Student: What surface does this antibody Fv cover on gas vesicle protein GvpU?

The target is: MAGSNKEKDVILQLMIESVNEHEDYEIPITLNVHGTLVSGNLVSAEYYFQELMEAFSEDNDADKQIYDKLEKATHHLESGEEPGINYVHMKEAKMFDESGTAIPSKGNVLWRGKMKEVDGFFIGKVKES

The starting design is: VH: EVQLVESGGGLVQPGGSLRLSCAASGFDFSNYYMNWVRQAPGKGLEWVSWITREEGKTYYADSVKGRFTISRDNAKNSLSLQMNSLRDEDTAVYYCARSSSKLASLGMDVWGQGTTVTVSS VL: DIQMTQSPSSVSASVGDRVTITCRASQGIEDFLAWYQQKPGKAPKFLIYAASSLQSGVPSRFSGSGSGTDFTLTISSLQPEDFATYYCLQKGRRRYTFGGGTKVEIK

Here is the predicted structure of the unmutated complex.
């Protein structure tokens, strides 16, 4: 990015705050991140970290350590110690390049990105056809 | 209103099988981790099992591991517990419980009324 | 698995008394500890989370404290409706463990 100073998108920030504050609230949305579309459901930081933790196995000591550290870290997400409003968290996400090719080609991903790197957005999800 | 309603309890012989169900309403079931908790007559609470949001990760108390299977059907807003190789000590009231969405809370914030399982000759 | 030792197993007390219930974990669990109240024939009621935070709607006479391995639930002035059995609950390494329970009886 050429600029040294990025303005916060207060409308996107409002939506991020809303999903963090309201139980069971999510917003279908598509973000433009440096020419890539990221399309899915905007979710709370708590939702994202809970799902991320469960990607790690009980059968692997390194995975157990990551799980434990993530679990401890999530205790502070809503206290303001974690900069959750500086990040966008999404579930059921797909990324689309300028050619329209979706990544992943099958399934969906959890996605996390910096709010200040979002160039634009629109409400609703992009579907492949 | 948020509700959980268990069903499928009954009398069963040792070695038998039983399937419990829990119907959820009033909330977005697919977004919550779900639990089974049991209580033997005159005894304390014992956690049995929990399942993540998608049909994926399941976790069991050692006392039931290998014999019980937790599952969910998000399209039907239902949680299930398949119980096999039942023993006398499995006699209990079985509660369906929803995990709180707040990770720091550790709590199960919504509970059903329970369904009774009696394992007896 | 982490073991939870809850004591006493029962206590008889009068209305207005201070009642203290303890839980001890077999290994450190930080503040990952909840408290529940259960009345006969009813499902448990969620009281306290994160060792010391009161669930919404819980009277201020209930308080929790502790971290690491030793935790307490205190009822500062026992009321008739507090006659119940109380359980602690911990979660660690994807497992939940309840304490054995403490029955509070009104004398």

Tutor: It covers several helices and nearby loops, rich in glutamate. None of these antibodies has been made or assayed, so structures and outcomes alike are predictions. Numbering is sequential along each chain, and binder residues are marked VH or VL. Each design is built on and compared with the reference, the best so far, initially the starting design.

Student: VH R53, in CDR-H2, lies against target Y47, Q50 and E51, hydrogen-bonding to Q50 and forming a salt bridge with E51. What does R53F do?

Tutor: Predicted binding is much weaker. No reliable pose emerges, so the new contacts are unknown, but phenylalanine can supply neither polar bond, which probably explains the loss.

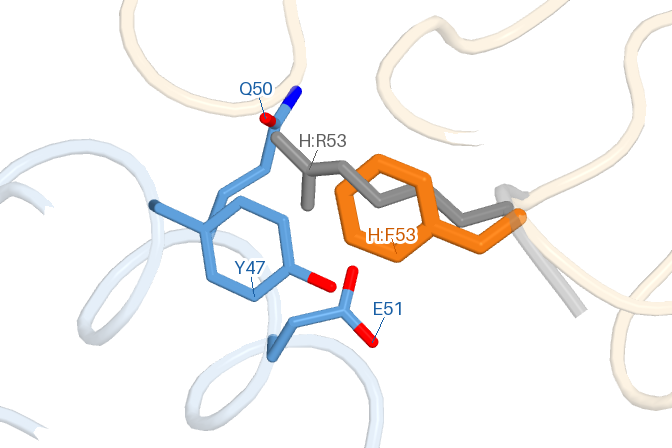
VH R53F is overlaid on the reference pose, with the old side chain gray, the new one orange, and target Y47, Q50 and E51 blue. Only one of the repeated predictions is pictured each time, with dashes for its possible hydrogen bonds; some don't hold up in repeat predictions, and the text doesn't count them.

Student: VH Y33, in CDR-H1, rests on target Q50 and E54 and hydrogen-bonds to E51 and the Q50 backbone. What about Y33F?

Tutor: It makes predicted binding far weaker and leaves the pose uncertain. The ring remains and only the hydroxyl goes, suggesting that its hydrogen bonds matter greatly.

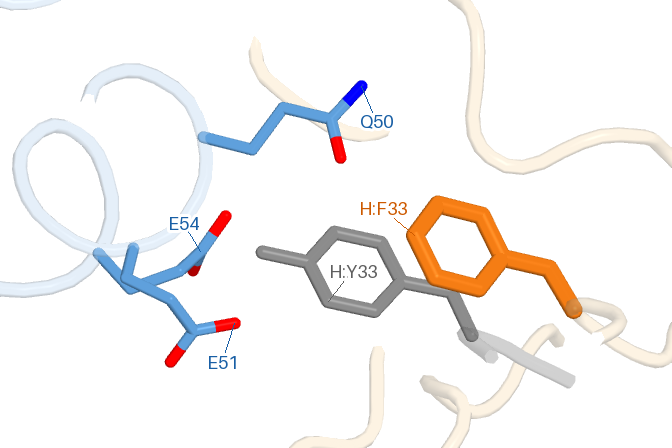
VH Y33F is shown with target Q50, E51 and E54.

Student: Suppose VH R53Y replaces the arginine paired with target E51, while VH L103D replaces a CDR-H3 leucine touching target Q50 and T74?

Tutor: Much weaker binding is predicted, without a dependable pose. Removing a positive charge and adding a negative one could both hurt on this acidic surface, but their effects cannot be separated.

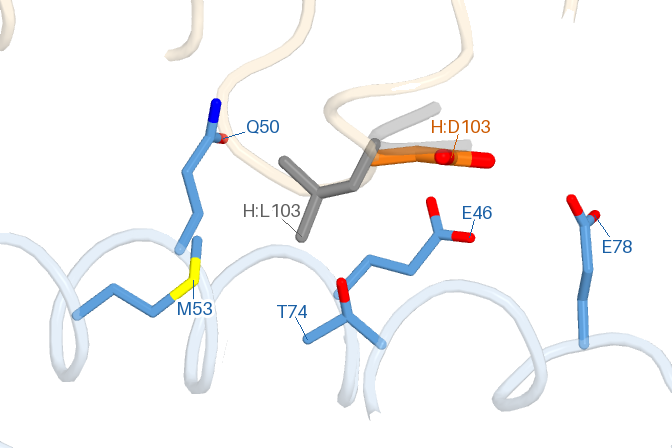
VH L103D is overlaid on the reference pose near target E46, Q50, T74 and E78.

Student: VH N31 in CDR-H1 hydrogen-bonds to target K91. How does N31T fare?

Tutor: Predicted binding is weaker, and the placement is uncertain. Threonine is also polar, but its shorter reach may not preserve that bond.

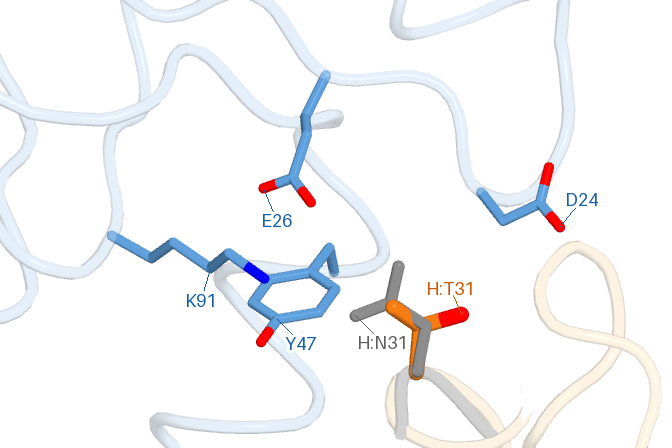
VH N31T appears with target D24, E26, Y47 and K91.

Student: And VH Y33E, replacing the tyrosine bonded to target Q50 and E51?

Tutor: This design is predicted to bind far more weakly. Its contacts are unresolved, though glutamate loses the ring and would plausibly repel target E51 and E54.

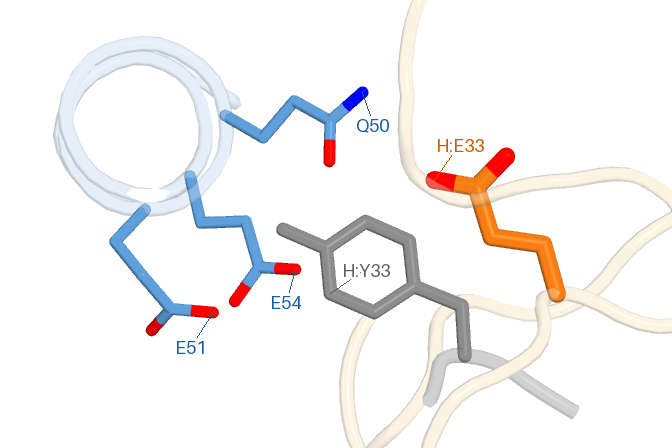
VH Y33E is drawn beside target Q50, E51 and E54.

Student: What if that tyrosine changes through VH Y33R, alongside VH R98W at a CDR-H3 position with no consistent target contact?

Tutor: Predicted binding is much weaker, with no trustworthy pose. Arginine complements the target's charge but may not reproduce tyrosine's geometry, and tryptophan could disturb the loop's base. Either could be responsible.

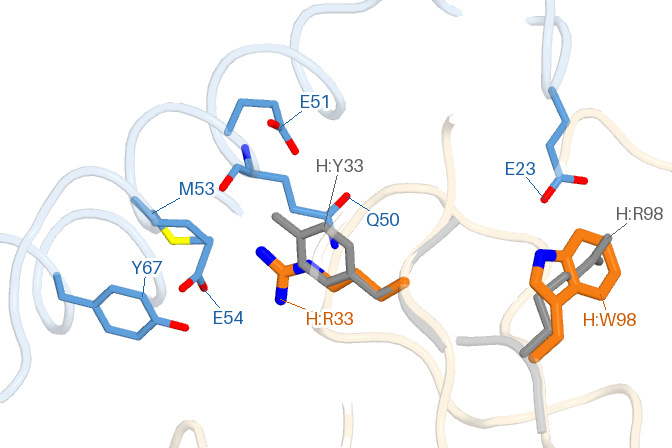
VH Y33R and R98W are overlaid on the reference pose near target E23, Q50, E51 and E54.

Student: In CDR-L3, VL K91 forms a salt bridge with target E71, and VL R93 grazes target E58. What happens with K91T plus R93Q?

Tutor: Together they give far weaker predicted binding. The complex cannot be placed reliably, but removing positive charge near these glutamates is a likely cause. Neither substitution is assessed alone.

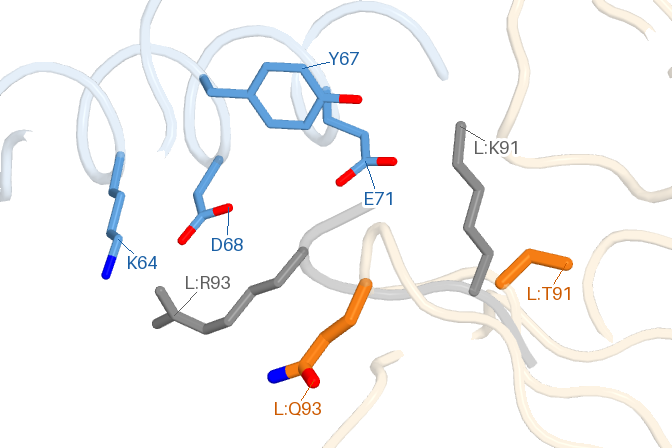
VL K91T and R93Q are overlaid on the reference pose near target K64, Y67, D68 and E71.

Student: VL E30, in CDR-L1, lies against target K72 in a salt bridge. What about VL E30W with VH Y33R, at the contact with target Q50 and E51?

Tutor: Binding is again predicted to be much weaker, and the pose is unsettled. Both the tyrosine's bonds and a charge pair are removed, so both losses may contribute.

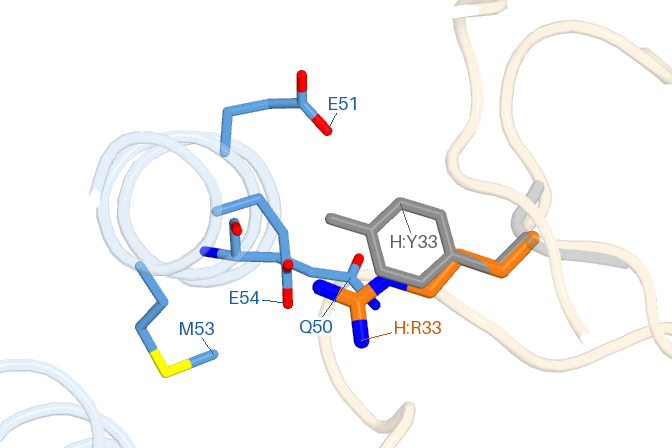
VH Y33R is overlaid on the reference pose beside target Q50, E51, M53 and E54.

Student: How does VH Y33Q do at that same contact?

Tutor: Its predicted binding is far weaker, with no clear pose. Glutamine can hydrogen-bond, but presumably cannot hold its polar group in place as a rigid ring does.

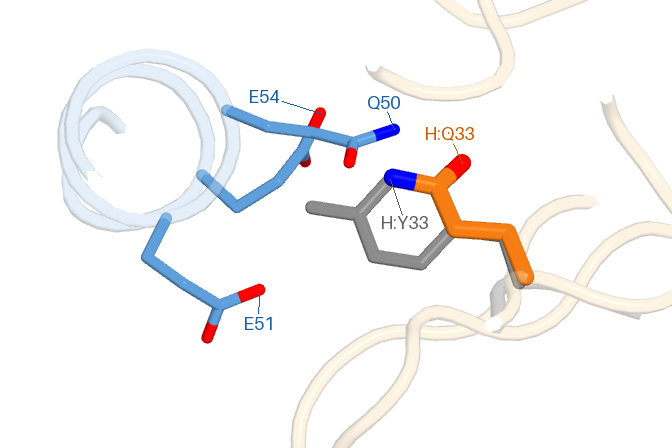
VH Y33Q is overlaid on the reference pose with target Q50, E51 and E54.

Student: VH D28, in CDR-H1, touches target D24 and sits near target E26. What does D28T do?

Tutor: Predicted binding is stronger, and this design becomes the reference. VH T28 hydrogen-bonds to target D24 through both backbone and side chain. Elsewhere, VH N31 now rests on target Y47, and VH R98 gains a salt bridge with target E23. Threonine probably relieves repulsion between acids while offering a hydrogen-bond donor.

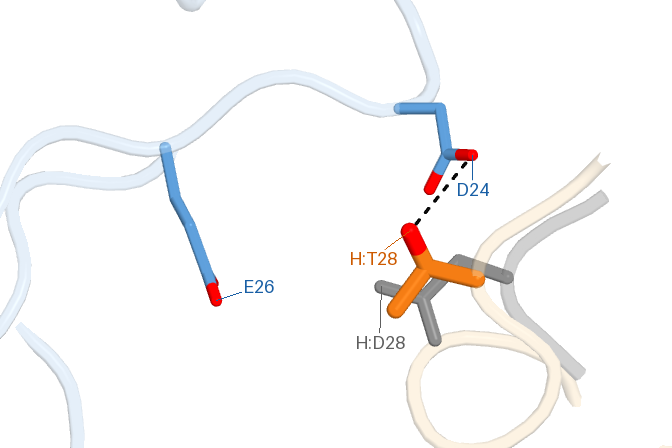
VH D28T is shown with target D24 and E26.

Student: With VH T28 carried forward, what about VH Y33G, at the tyrosine contacting target Q50, E51 and E54?

Tutor: Against the new reference, predicted binding is much weaker. No pose is dependable, but without a side chain, both the packing and the hydroxyl's bonds are presumably gone.

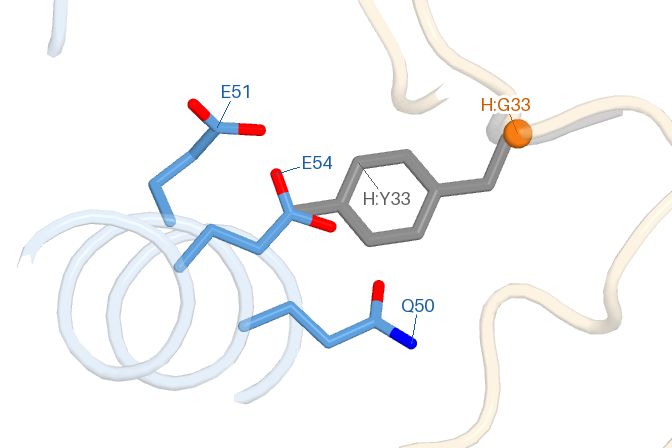
VH Y33G appears beside target Q50, E51 and E54.

Student: VH N31 now touches target Y47 as well as bonding to target K91. How does N31D compare?

Tutor: Far weaker binding is predicted, with unresolved contacts. Aspartate might seem suited to the lysine, but target E23, D24 and E26 are nearby, and their repulsion may dominate.

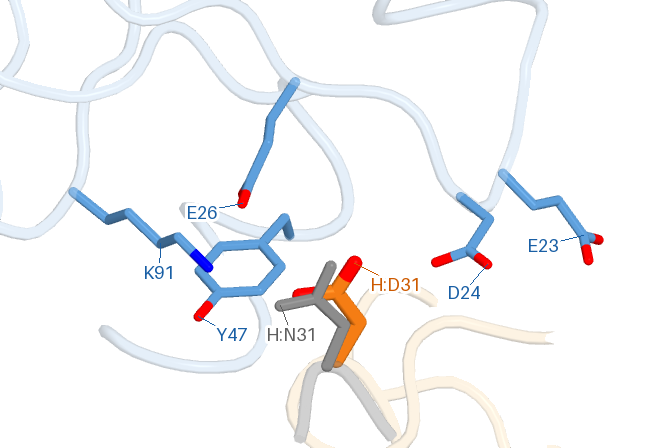
VH N31D is overlaid on the reference pose among target E23, D24, E26, Y47 and K91.

Student: In this reference, VH L103 contacts target E46, F49, Q50 and T74, while VL F32, in CDR-L1, lies against target E71, K72 and H75. What of VH L103W with VL F32L?

Tutor: Predicted binding is about unchanged, so the reference stays. The tryptophan meets target A45, E46, L77 and E78, and its backbone hydrogen-bonds to E46. The VL leucine only brushes target H75. A gain at one site may offset a loss at the other.

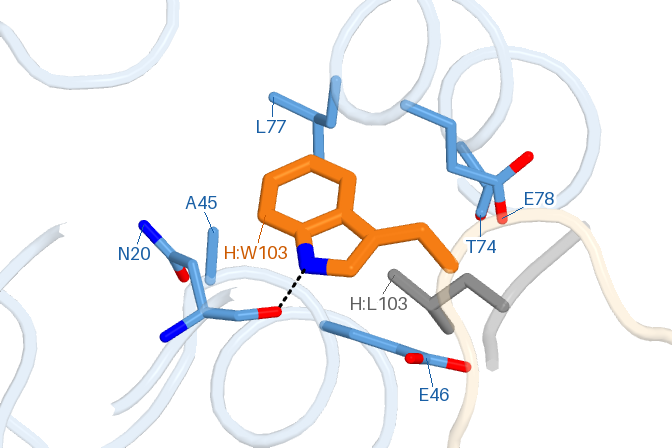
VH L103W is shown near target A45, E46, L77 and E78, with the reference overlaid on the new pose.

Student: And VL F32H alone, changing the ring against target E71, K72 and H75?

Tutor: That leaves predicted binding much weaker and the pose in doubt. A smaller, more polar ring probably packs less well along this helix.

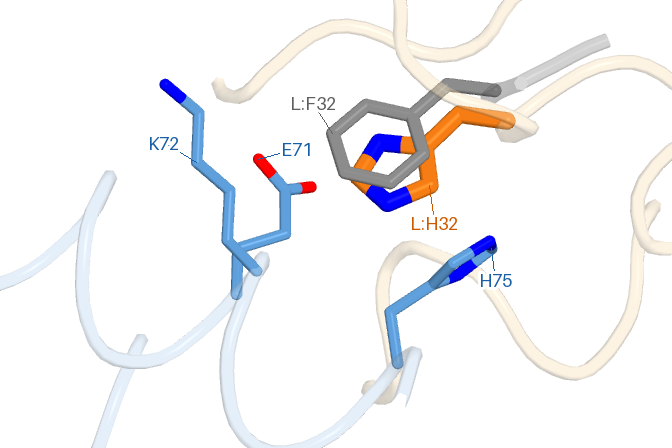
VL F32H is overlaid on the reference pose beside target E71, K72 and H75.

Student: VH L103S replaces the leucine touching target E46, F49, Q50 and T74, and VL G92R replaces a CDR-L3 glycine with no lasting contact. How does the pair do?

Tutor: Predicted binding is much stronger, making this the reference. VL R92 lies against target E71 in a salt bridge, and the VL R93 backbone gains a hydrogen bond to the same glutamate. VH S103 only skims target E78. VH Y33 loses its packing against target E54, as does VL D31 against target H75. The added charge pair may help, and serine may let CDR-H3 settle differently, but neither substitution can take the credit alone.

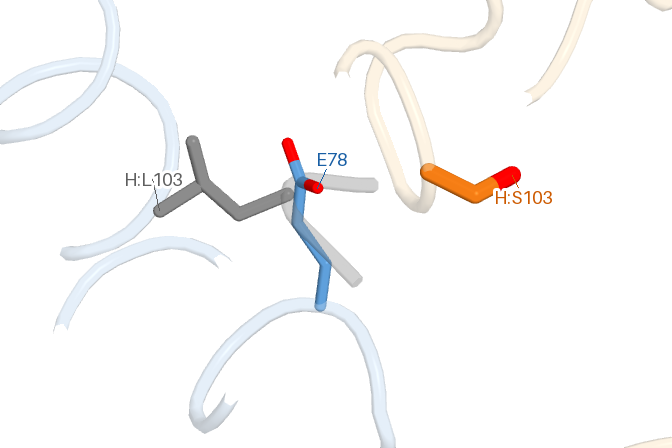
VH L103S is shown near target E78, with the previous reference overlaid on the new pose.

Student: Which design ranks highest overall?

Tutor: The one carrying VH D28T, VH L103S and VL G92R, with far stronger predicted binding than the start: VH: EVQLVESGGGLVQPGGSLRLSCAASGFTFSNYYMNWVRQAPGKGLEWVSWITREEGKTYYADSVKGRFTISRDNAKNSLSLQMNSLRDEDTAVYYCARSSSKSASLGMDVWGQGTTVTVSS VL: DIQMTQSPSSVSASVGDRVTITCRASQGIEDFLAWYQQKPGKAPKFLIYAASSLQSGVPSRFSGSGSGTDFTLTISSLQPEDFATYYCLQKRRRRYTFGGGTKVEIK

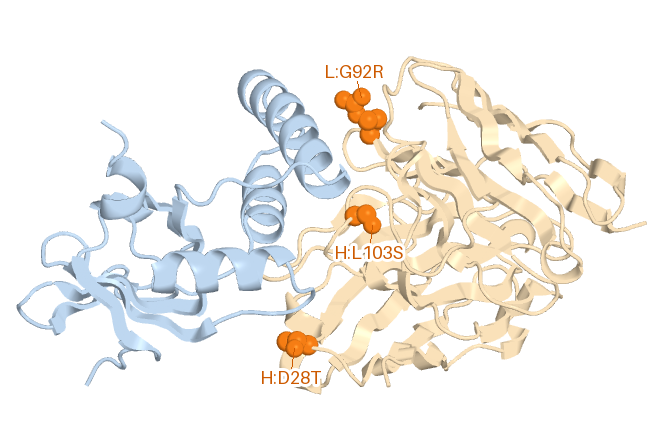
The whole complex shows the target in pale blue and the binder in pale orange, with VH T28, VH S103 and VL R92 as orange spheres.

Student: So what does this target want from a binder?

Tutor: The predictions favor well-placed hydrogen-bond donors and positive charges. That means tyrosine at VH 33 and arginine at VH 53 for target Q50 and E51, asparagine at VH 31 for target K91, and a neutral threonine at VH 28 for target D24. They favor phenylalanine at VL 32 for packing, and a basic CDR-L3, whose arginines at VL 92 to 95 pair with target E71, D68, E54 and E58. Serine at VH 103 has support only together with VL R92.

They argue against acids at VH 28, 31 or 33, histidine at VL 32, and stripping positive charge from VH 53 or CDR-L3. Charge alone seems insufficient, since every design replacing VH Y33, even with arginine, is predicted to bind much more weakly.